User: The target is a Rap1a/Tai family immunity protein from Gammaproteobacteria, and the binder is an antibody Fv.

Target sequence: MITCSASATFTSGNDLKSYMDENEKGGTFLGGVYSGYVIGVHDAFDSVLFCTPENVTAGQVTAVISKYMKANPELWNQPADAIIVEALKKAFPCKKF

Starting design: VH: QVQLVQSGAEMKKPGASVKVSCKASGYTFTNYDMHWVRQAPGQGLEWMGWIRKFDGDTNYAQKFQDWVTMTRDTSINTAYMELRLRSDDTAVYYCARQGLSPLKTGFGDWGQGTLVTVSS VL: DIQMTQSPSFLSASVGDRVTITCRASQGKPNGLAWYQQKPGKAPKLLIYAASSLQRGVPSRFGGSGSGTEFTLTISSLQPEDFATYYCQQLYRMLFTFGPGTKVEIK

Predicted structure:
């Protein structure tokens, strides 16, 4: 029986990096995969692991992830969803007092 | 094999502090969130807070804000929970590891627990 | 803060029975919902994460379901080793909240 590991995802940070490079070119298929993956992870965990304000756009979310990726190359060997969520926890924490 | 080994039982008086350790092995320590959960005798589980993966920032449950400090020493793979004790803080204190991927939101690995008894 | 309830608080059942435990959260999403088993003197053991995903090494007789504010843990055929206390846990807005627990006892 094959069992899932703690990081059973298809996309690594290195994969995400290559998609990000394609996204910066504009108009590429893999650039679209970058945006779609990032927003997919965002929508799955918004209000659970971070709290995106009402007026934040999909483009702004994507830009936050690109900035975090560029600033943290030591994390590129980690699962892409873990990297995205950590970036969003830092950018959009859920503190409301 | 993932192991979380906690320090031994403590007997304390109200107003003292306790520092419980949780030594981790079998994984890359900084890649996983570490949580602290307590259980008073005969009672349910109560989440106290966590140290997040990578940068080690902390979040505490509001009840424990101002009373608990969670730290880690990455050179010896050890997490710590320090609590300023009140008379109702008798409990077993657990450390617990959350998975690396956010898809795995539960705590899959637990320490053996540390009984902290507070008596006047 | 999330208010969590579990029903029933206590459940008496026989080996082979189908057992259902309900968890209600005032707020939450399925991807933040987990179930734990705890035996006396032992640390909790994760059974289900993300409402319905079975943790590695957990028998297939355990299943989880639900959405919105109501979630269930089902044991399809209760075994002698399943007599324990069961807790749900909701992660929402970076907070973790455990339910009060359901004790499953032998009839």
């Amino acid at each position: 029986m094959i069992t899932c590991s703690a990081s059973a995802t298809f996309t690594s940070g290195n994969d995400l990096k290559s998609y990000m490079d394609e996204n910066e070119k504009g108009g590429t298929f893999l650039g679209g995969v970058y945006s779609g993956y990032v927003i997919g992870v965002h929508d799955a965990f918004d209000s659970v692991l971070f709290c995106t304000p009402e007026n934040v756009t999909a483009g702004q979310v994507t830009a936050v992830i690109s900035k975090y990726m560029k600033a943290n190359p030591e994390l590129w060997n980690q699962p892409a969803d873990a990297i995205i969520v950590e970036a969003l926890k830092k950018a959009f924490p859920c503190k409301k007092f | 094999q993932v192991q979380l080994v906690q320090s031994g039982a403590e007997m304390k008086k109200p107003g003292a502090s306790v520092k419980v350790s949780c030594k981790a092995s079998g994984y890359t320590f900084t890649n996983y969130d570490m949580h602290w959960v307590r259980q008073a005798p005969g009672q349910g589980l109560e989440w106290m807070g966590w140290i997040r993966k990578f940068d080690g920032d902390t979040n505490y449950a509001q009840k424990f804000q101002d009373w608990v400090t969670m730290t880690r020493d990455t050179s010896i793979n050890t997490a710590y929970m320090e609590l300023r004790l009140r008379s109702d803080d008798t409990a077993v204190y657990y450390c617990a590891r959350q998975g690396l991927s956010p898809l795995k939101t539960g705590f899959g690995d637990w320490g053996q627990g540390t009984l902290v008894t507070v008596s006047s | 803060d999330i208010q969590m309830t579990q029903s029933p608080s206590f459940l008496s059942a026989s080996v082979g029975d189908r057992v259902t435990i309900t968890c209600r959260a005032s707020q939450g999403k399925p991807n933040g919902l987990a179930w734990y088993q705890q035996k006396p003197g032992k640390a909790p053991k994760l059974l289900i994460y993300a409402a319905s995903s079975l943790q590695r090494g957990v028998p297939s007789r355990f299943g989880g379901s639900g959405s919105g504010t109501e979630f269930t843990l089902t044991i399809s055929s209760l075994q002698p080793e399943d007599f324990a206390t069961y807790y749900c846990q909701q992660l929402y807005r970076m907070l973790f909240t455990f339910g009060p627990g359901t004790k499953v006892e032998i009839k």

How does this design sit on the target?

Expert: All structures and effects here are computed, and none comes from experiment. Numbering runs sequentially along each chain, without an antibody scheme.

The heavy chain mainly covers a helical surface. Its Phe54 in CDR-H2 lies against target Leu75, Gln78 and Glu86, while its Pro102 in CDR-H3 nestles among target Phe45, Asp81, Ala82 and Val85. The light chain holds the loop around target Ser47 and Val48 through backbone hydrogen bonds and nonpolar contacts.

User: The first trial makes heavy-chain Leu100→Pro and Lys104→Tyr in CDR-H3. The leucine rests on target Pro79, and the lysine grazes target Ala6. What happens?

Expert: Predicted affinity rises, and this becomes the working design. Tyr104 lies against target Ala6 and hydrogen-bonds to its backbone, while Pro100 only brushes target Ala82. Heavy-chain Phe54 also gains contact with that Ala82. Added surface or a stiffer loop could explain the gain, but this trial cannot separate them.

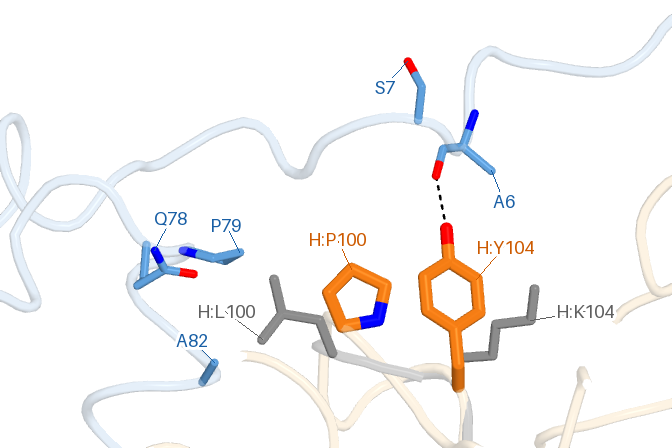
Heavy-chain Leu100→Pro and Lys104→Tyr near target Ala6, Pro79 and Ala82, with old side chains gray, new ones orange and target residues blue. Throughout, dashed lines are the polar contacts of just the one model drawn; the discussion ignores those that don't recur across predictions.

User: What about heavy-chain Tyr104→Phe, where the tyrosine touches and hydrogen-bonds to target Ala6?

Expert: Computed binding is about the same, so tyrosine stays. Phenylalanine loses the hydrogen bond but contacts target Ala6 and Ser7, suggesting that the hydroxyl adds little.

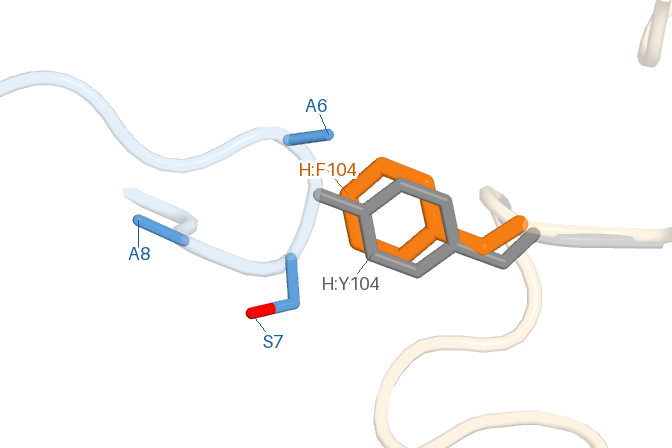
Heavy-chain Tyr104→Phe beside target Ala6, Ser7 and Ala8.

User: Heavy-chain Leu103 leans on target Phe45. What does Leu103→Ala do?

Expert: It gives a better predicted binder and is kept. Alanine only skims target Phe45 and Asp81, but heavy-chain Tyr104 now reaches target Ala8 and bonds to its backbone. The smaller side chain may let the loop settle more comfortably.

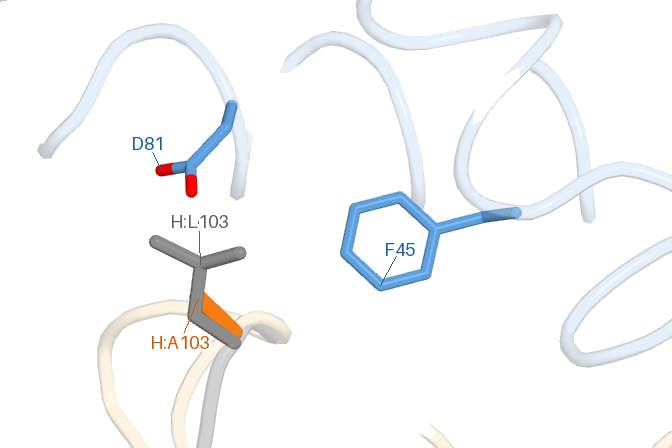
Heavy-chain Leu103→Ala with target Phe45 and Asp81.

User: Light-chain Lys29 in CDR-L1 hydrogen-bonds to the backbone of target Asp43 and Asp46 and touches Val48. How does Lys29→Asp fare?

Expert: The modelled interaction gets weaker, so lysine stays. Aspartate keeps only the contact with target Val48. It cannot donate those hydrogen bonds, and its charge probably suits this acidic stretch poorly.

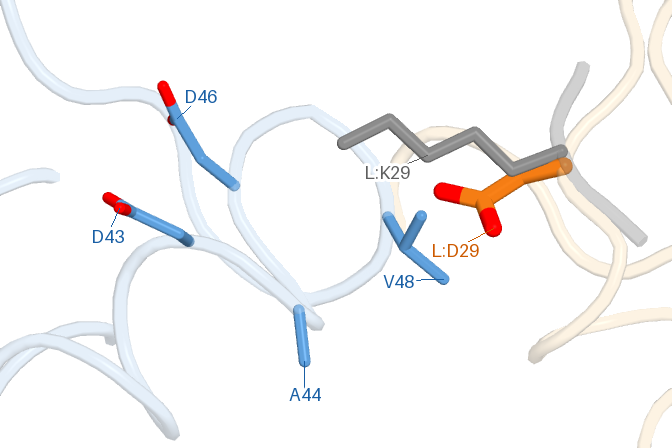
Light-chain Lys29→Asp near target Asp43, Ala44, Asp46 and Val48.

User: Next come heavy-chain Asp33→Glu and light-chain Arg93→Lys. The aspartate sits near the like charge of target Glu86. The arginine pairs its backbone with target Ser47 and Val48 and touches Cys51 and Cys94.

Expert: Predicted affinity falls, and neither is kept. Lys93 preserves the arginine's contacts, and Glu33 adds a salt bridge to target Lys89 while remaining near Glu86. These contacts do not explain the loss.

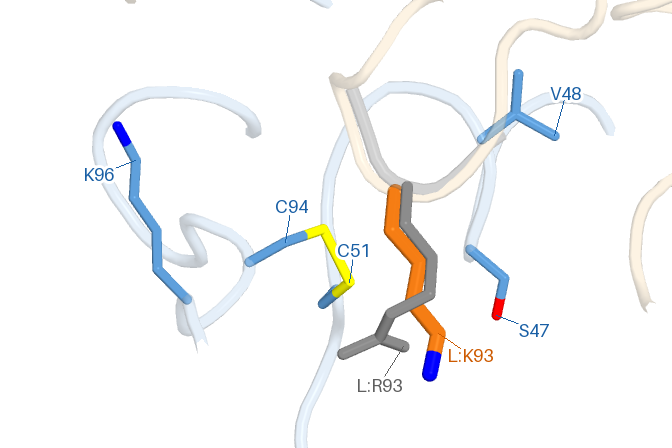
Light-chain Arg93→Lys with target Ser47, Val48, Cys51 and Cys94.

User: What about heavy-chain Tyr104→Asp with light-chain Leu91→Lys? The tyrosine lies along target Ala6 to Ala8, and the leucine against target Val48 and Leu49.

Expert: Computed binding goes down sharply, and both are dropped. The complex cannot be placed reliably, so the new contacts are unknown. Putting charges against largely nonpolar surfaces is a plausible cause, though either mutation could be responsible.

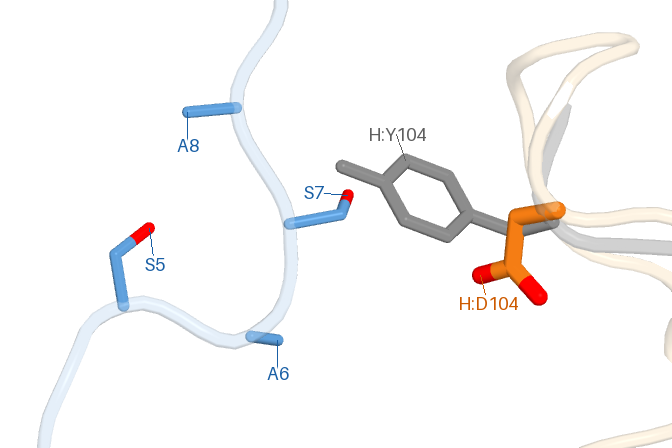
Heavy-chain Tyr104→Asp with target Ser5 through Ala8.

User: And heavy-chain Tyr104→Arg alone, replacing the same ring along target Ala6 to Ala8?

Expert: This is a poorer predicted binder, so tyrosine remains. Arginine touches only target Ser7 and loses the backbone hydrogen bonds. Since phenylalanine is tolerated, the missing aromatic ring seems the likelier cause.

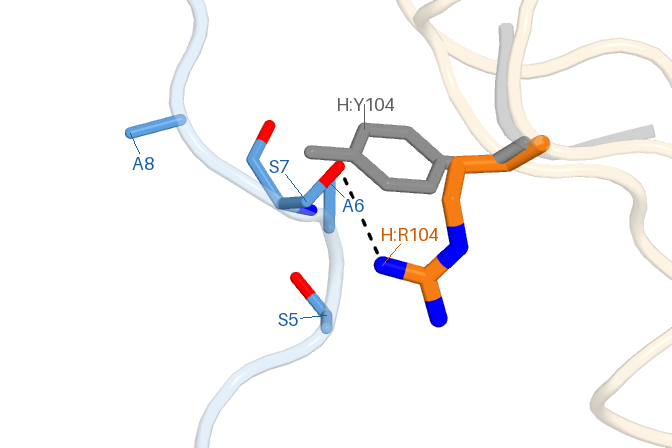
Heavy-chain Tyr104→Arg beside target Ser5 through Ala8.

User: Another trial combines heavy-chain Phe54→Trp and Tyr104→Gly. The phenylalanine contacts target Leu75, Gln78, Ala82 and Glu86, and the tyrosine still covers target Ala6 to Ala8.

Expert: Predicted affinity is lower, and the working design stands. The antibody shifts, with Trp54 against target Lys89 and Lys90 and Gly104 making no lasting contact. Salt bridges rearrange, and heavy-chain Asn31 loses its hydrogen bond to target Gln78. Tryptophan may be too large for the original site, but losing the tyrosine could also account for the result.

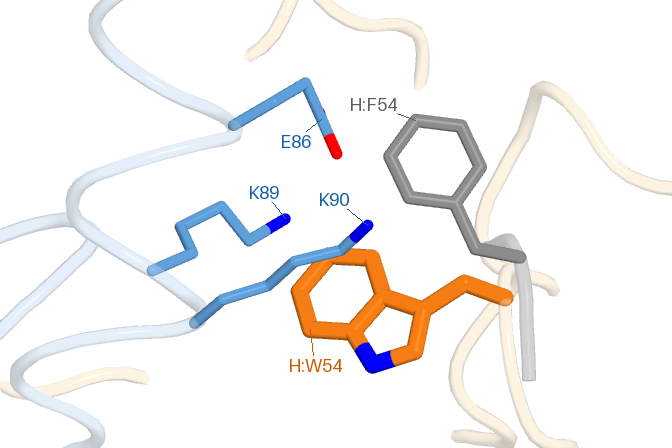
Heavy-chain Phe54→Trp near target Glu86, Lys89 and Lys90, with the old binder overlaid on the new pose.

User: What follows from heavy-chain Pro102→Asn with light-chain Leu91→Asp? The proline sits among target Phe45, Asp81, Ala82 and Val85, and the leucine meets target Val48 and Leu49.

Expert: The modelled interaction gets much weaker, and neither is carried forward. No dependable arrangement of the complex emerges. Both mutations put polar groups at hydrophobic contacts, probably a costly exchange, although their shares are unknown.

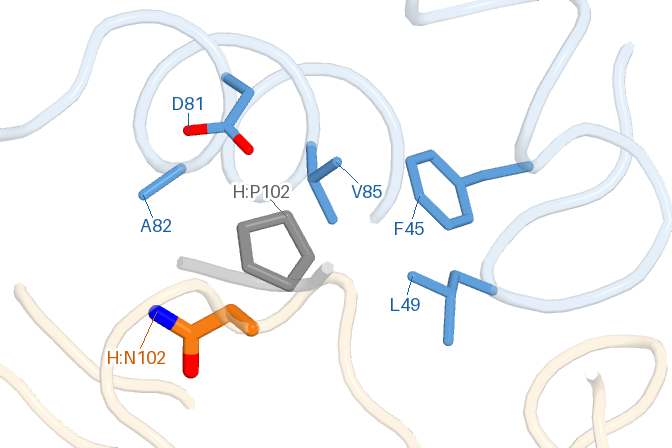
Heavy-chain Pro102→Asn with target Phe45, Asp81, Ala82 and Val85.

User: Neither heavy-chain Met34 nor light-chain Gly32 touches the target consistently. What do Met34→Ile and Gly32→Phe do together?

Expert: Computed binding goes up, and both join the working design. Light-chain Phe32 covers target Ala44, Phe45 and Val48, while heavy-chain Ile34 stays out of contact. Heavy-chain Trp50 gains contact with target Leu49, and heavy-chain Tyr104 lets go of target Ala8. The new ring on a hydrophobic patch is the most visible explanation, but an indirect contribution from isoleucine remains possible.

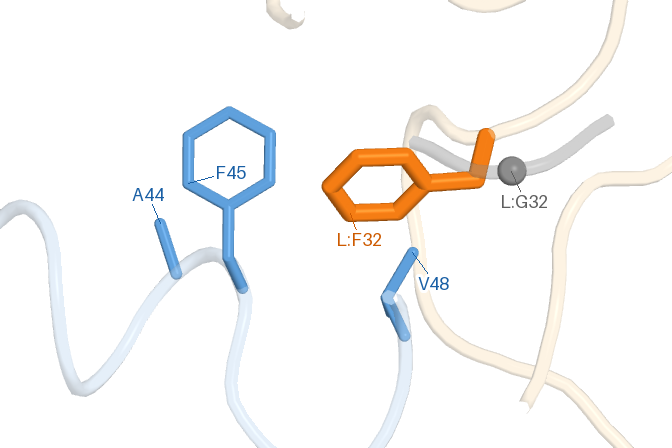
Light-chain Gly32→Phe with target Ala44, Phe45 and Val48.

User: Heavy-chain Thr105 also has no persistent target contact. What about Thr105→Ser?

Expert: Predicted affinity falls, so threonine stays. Serine makes no stable contact either, but the heavy chain loses its links from Trp50 to target Leu49, Lys53 to target Gln78 and Asp57 to target Lys89. The effect looks indirect, perhaps through loop shape.

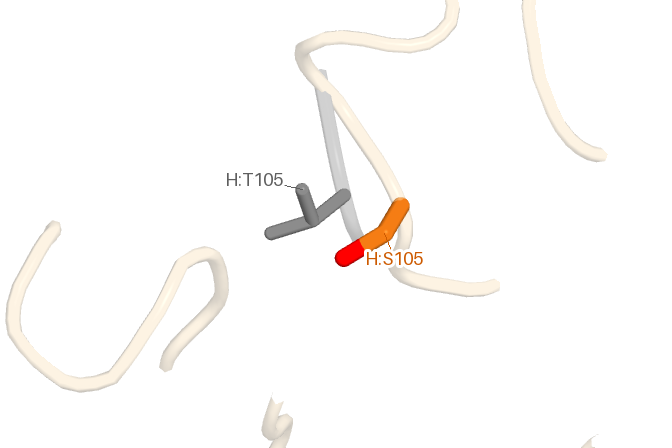
Heavy-chain Thr105→Ser, with no target residue near enough to draw.

User: How about heavy-chain Asn31→Val and Phe54→Leu? The asparagine now just grazes target Gln78, and the ring sits against target Leu75, Gln78, Ala82 and Glu86.

Expert: The pair makes a poorer predicted binder and is set aside. Val31 reaches target Leu75 and Glu86, but Leu54 merely brushes target Tyr68. The valine's contacts may fail to make up for those of the ring.

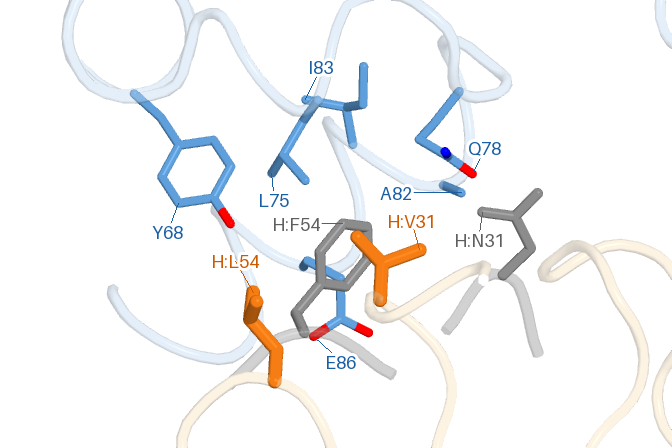
Heavy-chain Asn31→Val and Phe54→Leu near target Tyr68, Leu75, Gln78 and Glu86.

User: Heavy-chain Pro100 now touches target Ser7 and Pro79. What does the reversion Pro100→Leu do?

Expert: Computed binding goes down, and proline is retained. Leucine contacts only target Pro79, and heavy-chain Phe54 loses target Ala82. This isolates a benefit of proline in the working design, possibly from restraining CDR-H3.

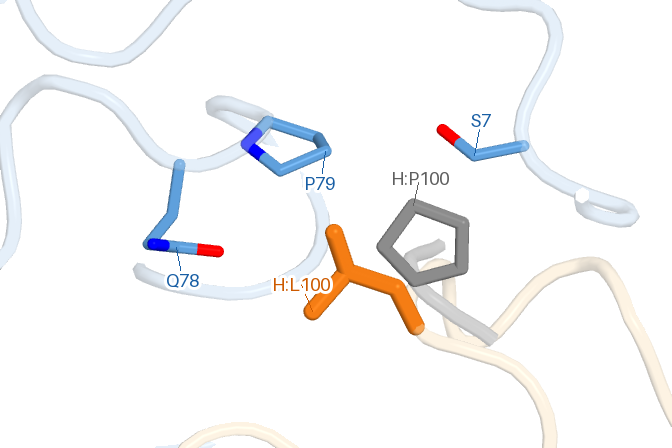
Heavy-chain Pro100→Leu with target Ser7, Gln78 and Pro79.

User: Next are heavy-chain Lys53→Arg and Phe54→Gly. The lysine hydrogen-bonds to target Gln78, and the ring occupies its site by target Leu75 and Ala82.

Expert: Predicted affinity is far lower, and both are discarded. Arg53 only skims target Ala82 and Glu86, and Gly54 has no lasting contact. Emptying the aromatic site probably hurts, though the lost hydrogen bond may too.

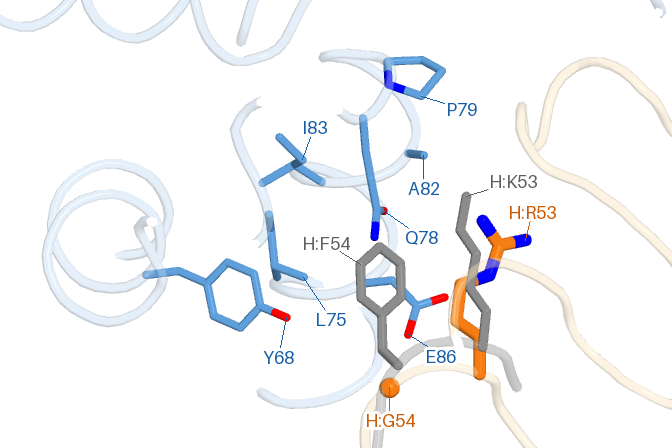
Heavy-chain Lys53→Arg and Phe54→Gly near target Leu75, Gln78, Ala82 and Glu86.

User: What about heavy-chain Asn31→Asp, where the asparagine lightly touches target Gln78?

Expert: The modelled interaction is essentially unchanged, so asparagine stays. Aspartate hydrogen-bonds to target Gln78, but the cost of stripping water from its charge may offset that gain.

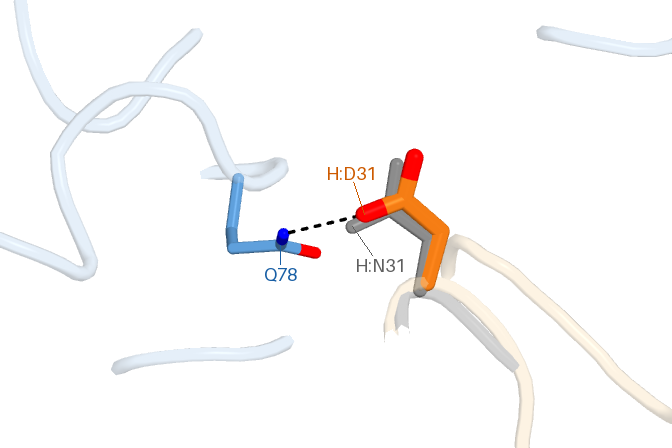
Heavy-chain Asn31→Asp beside target Gln78.

User: Heavy-chain Arg52 forms a salt bridge with target Glu86 and lies against target Lys89. How does Arg52→Asp fare?

Expert: Predicted affinity is higher, and the mutation is kept. Asp52 forms a salt bridge with target Lys89, which heavy-chain Asp57 gives up. Replacing a positive charge beside that lysine with a negative one apparently outweighs the new repulsion from target Glu86.

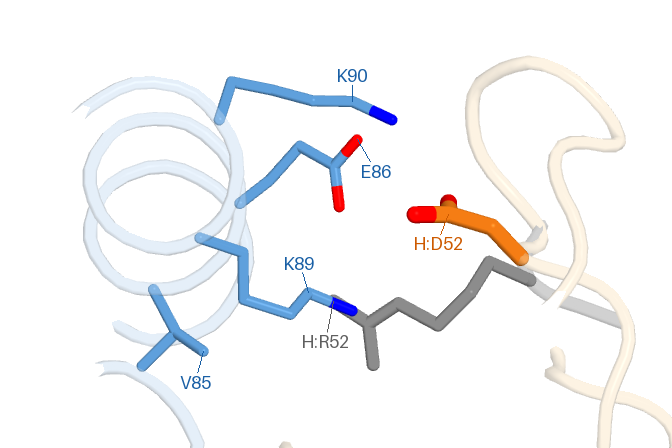
Heavy-chain Arg52→Asp with target Val85, Glu86, Lys89 and Lys90.

User: What about heavy-chain Pro102→Asn with Asp109→Tyr? The proline still contacts target Phe45, Asp81, Ala82 and Val85, while the aspartate has no regular target partner.

Expert: Predicted affinity falls steeply, and neither is adopted. Asn102 only grazes target Thr9, Tyr109 makes no firm contact, and heavy-chain Pro100 leaves target Pro79. Both trials containing Pro102→Asn fare badly, which points to the proline, although neither changes it alone.

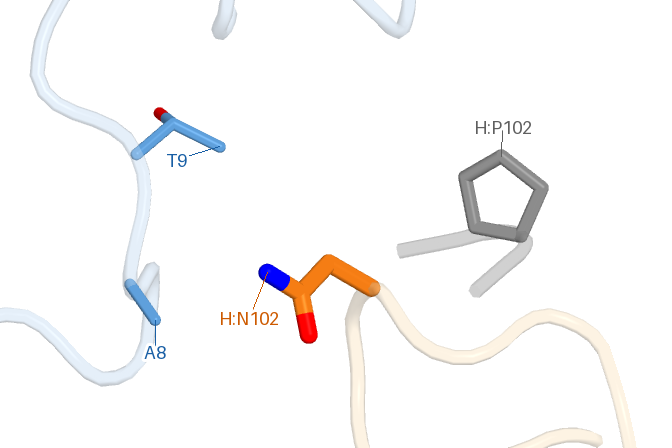
Heavy-chain Pro102→Asn near target Ala8 and Thr9, with the old binder overlaid on the new pose.

User: Which design is best overall?

Expert: The best is the working design as it now stands: VH: QVQLVQSGAEMKKPGASVKVSCKASGYTFTNYDIHWVRQAPGQGLEWMGWIDKFDGDTNYAQKFQDWVTMTRDTSINTAYMELRLRSDDTAVYYCARQGPSPAYTGFGDWGQGTLVTVSS VL: DIQMTQSPSFLSASVGDRVTITCRASQGKPNFLAWYQQKPGKAPKLLIYAASSLQRGVPSRFGGSGSGTEFTLTISSLQPEDFATYYCQQLYRMLFTFGPGTKVEIK

It carries heavy-chain Met34→Ile, Arg52→Asp, Leu100→Pro, Leu103→Ala and Lys104→Tyr, plus light-chain Gly32→Phe. It is a far better predicted binder than the start, and its interface is modelled with confidence.

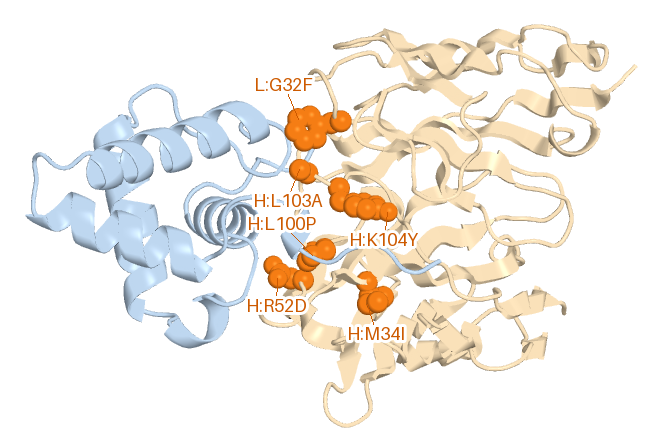
The whole final complex, with the target pale blue, the binder pale orange and side chains that differ from the start as orange spheres.

User: What does this target want from a binder?

Expert: The predictions favor well-fitted nonpolar side chains at the core. On the heavy chain, these are Pro102 between target Phe45 and Val85, and Phe54 by target Leu75, Ala82 and Ile83. On the light chain, Phe32 and Leu91 together cover target Phe45, Val48 and Leu49, beside the backbone pairing of light-chain Arg93 and Met94 with the target loop. The evidence for these nonpolar positions comes from paired mutations.

Around that core, they favor a positive hydrogen-bond donor at light-chain 29 and an acid at heavy-chain 52, facing target Lys89. In heavy-chain CDR-H3, they prefer proline at 100, a small residue at 103, threonine at 105 and an aromatic ring at 104, although that ring is not among the final design's main contacts.

They disfavor polar or charged replacements in the core, resizing heavy-chain Phe54, and an acid near target Asp43 and Asp46. An added hydrogen bond or salt bridge does not by itself ensure higher predicted affinity.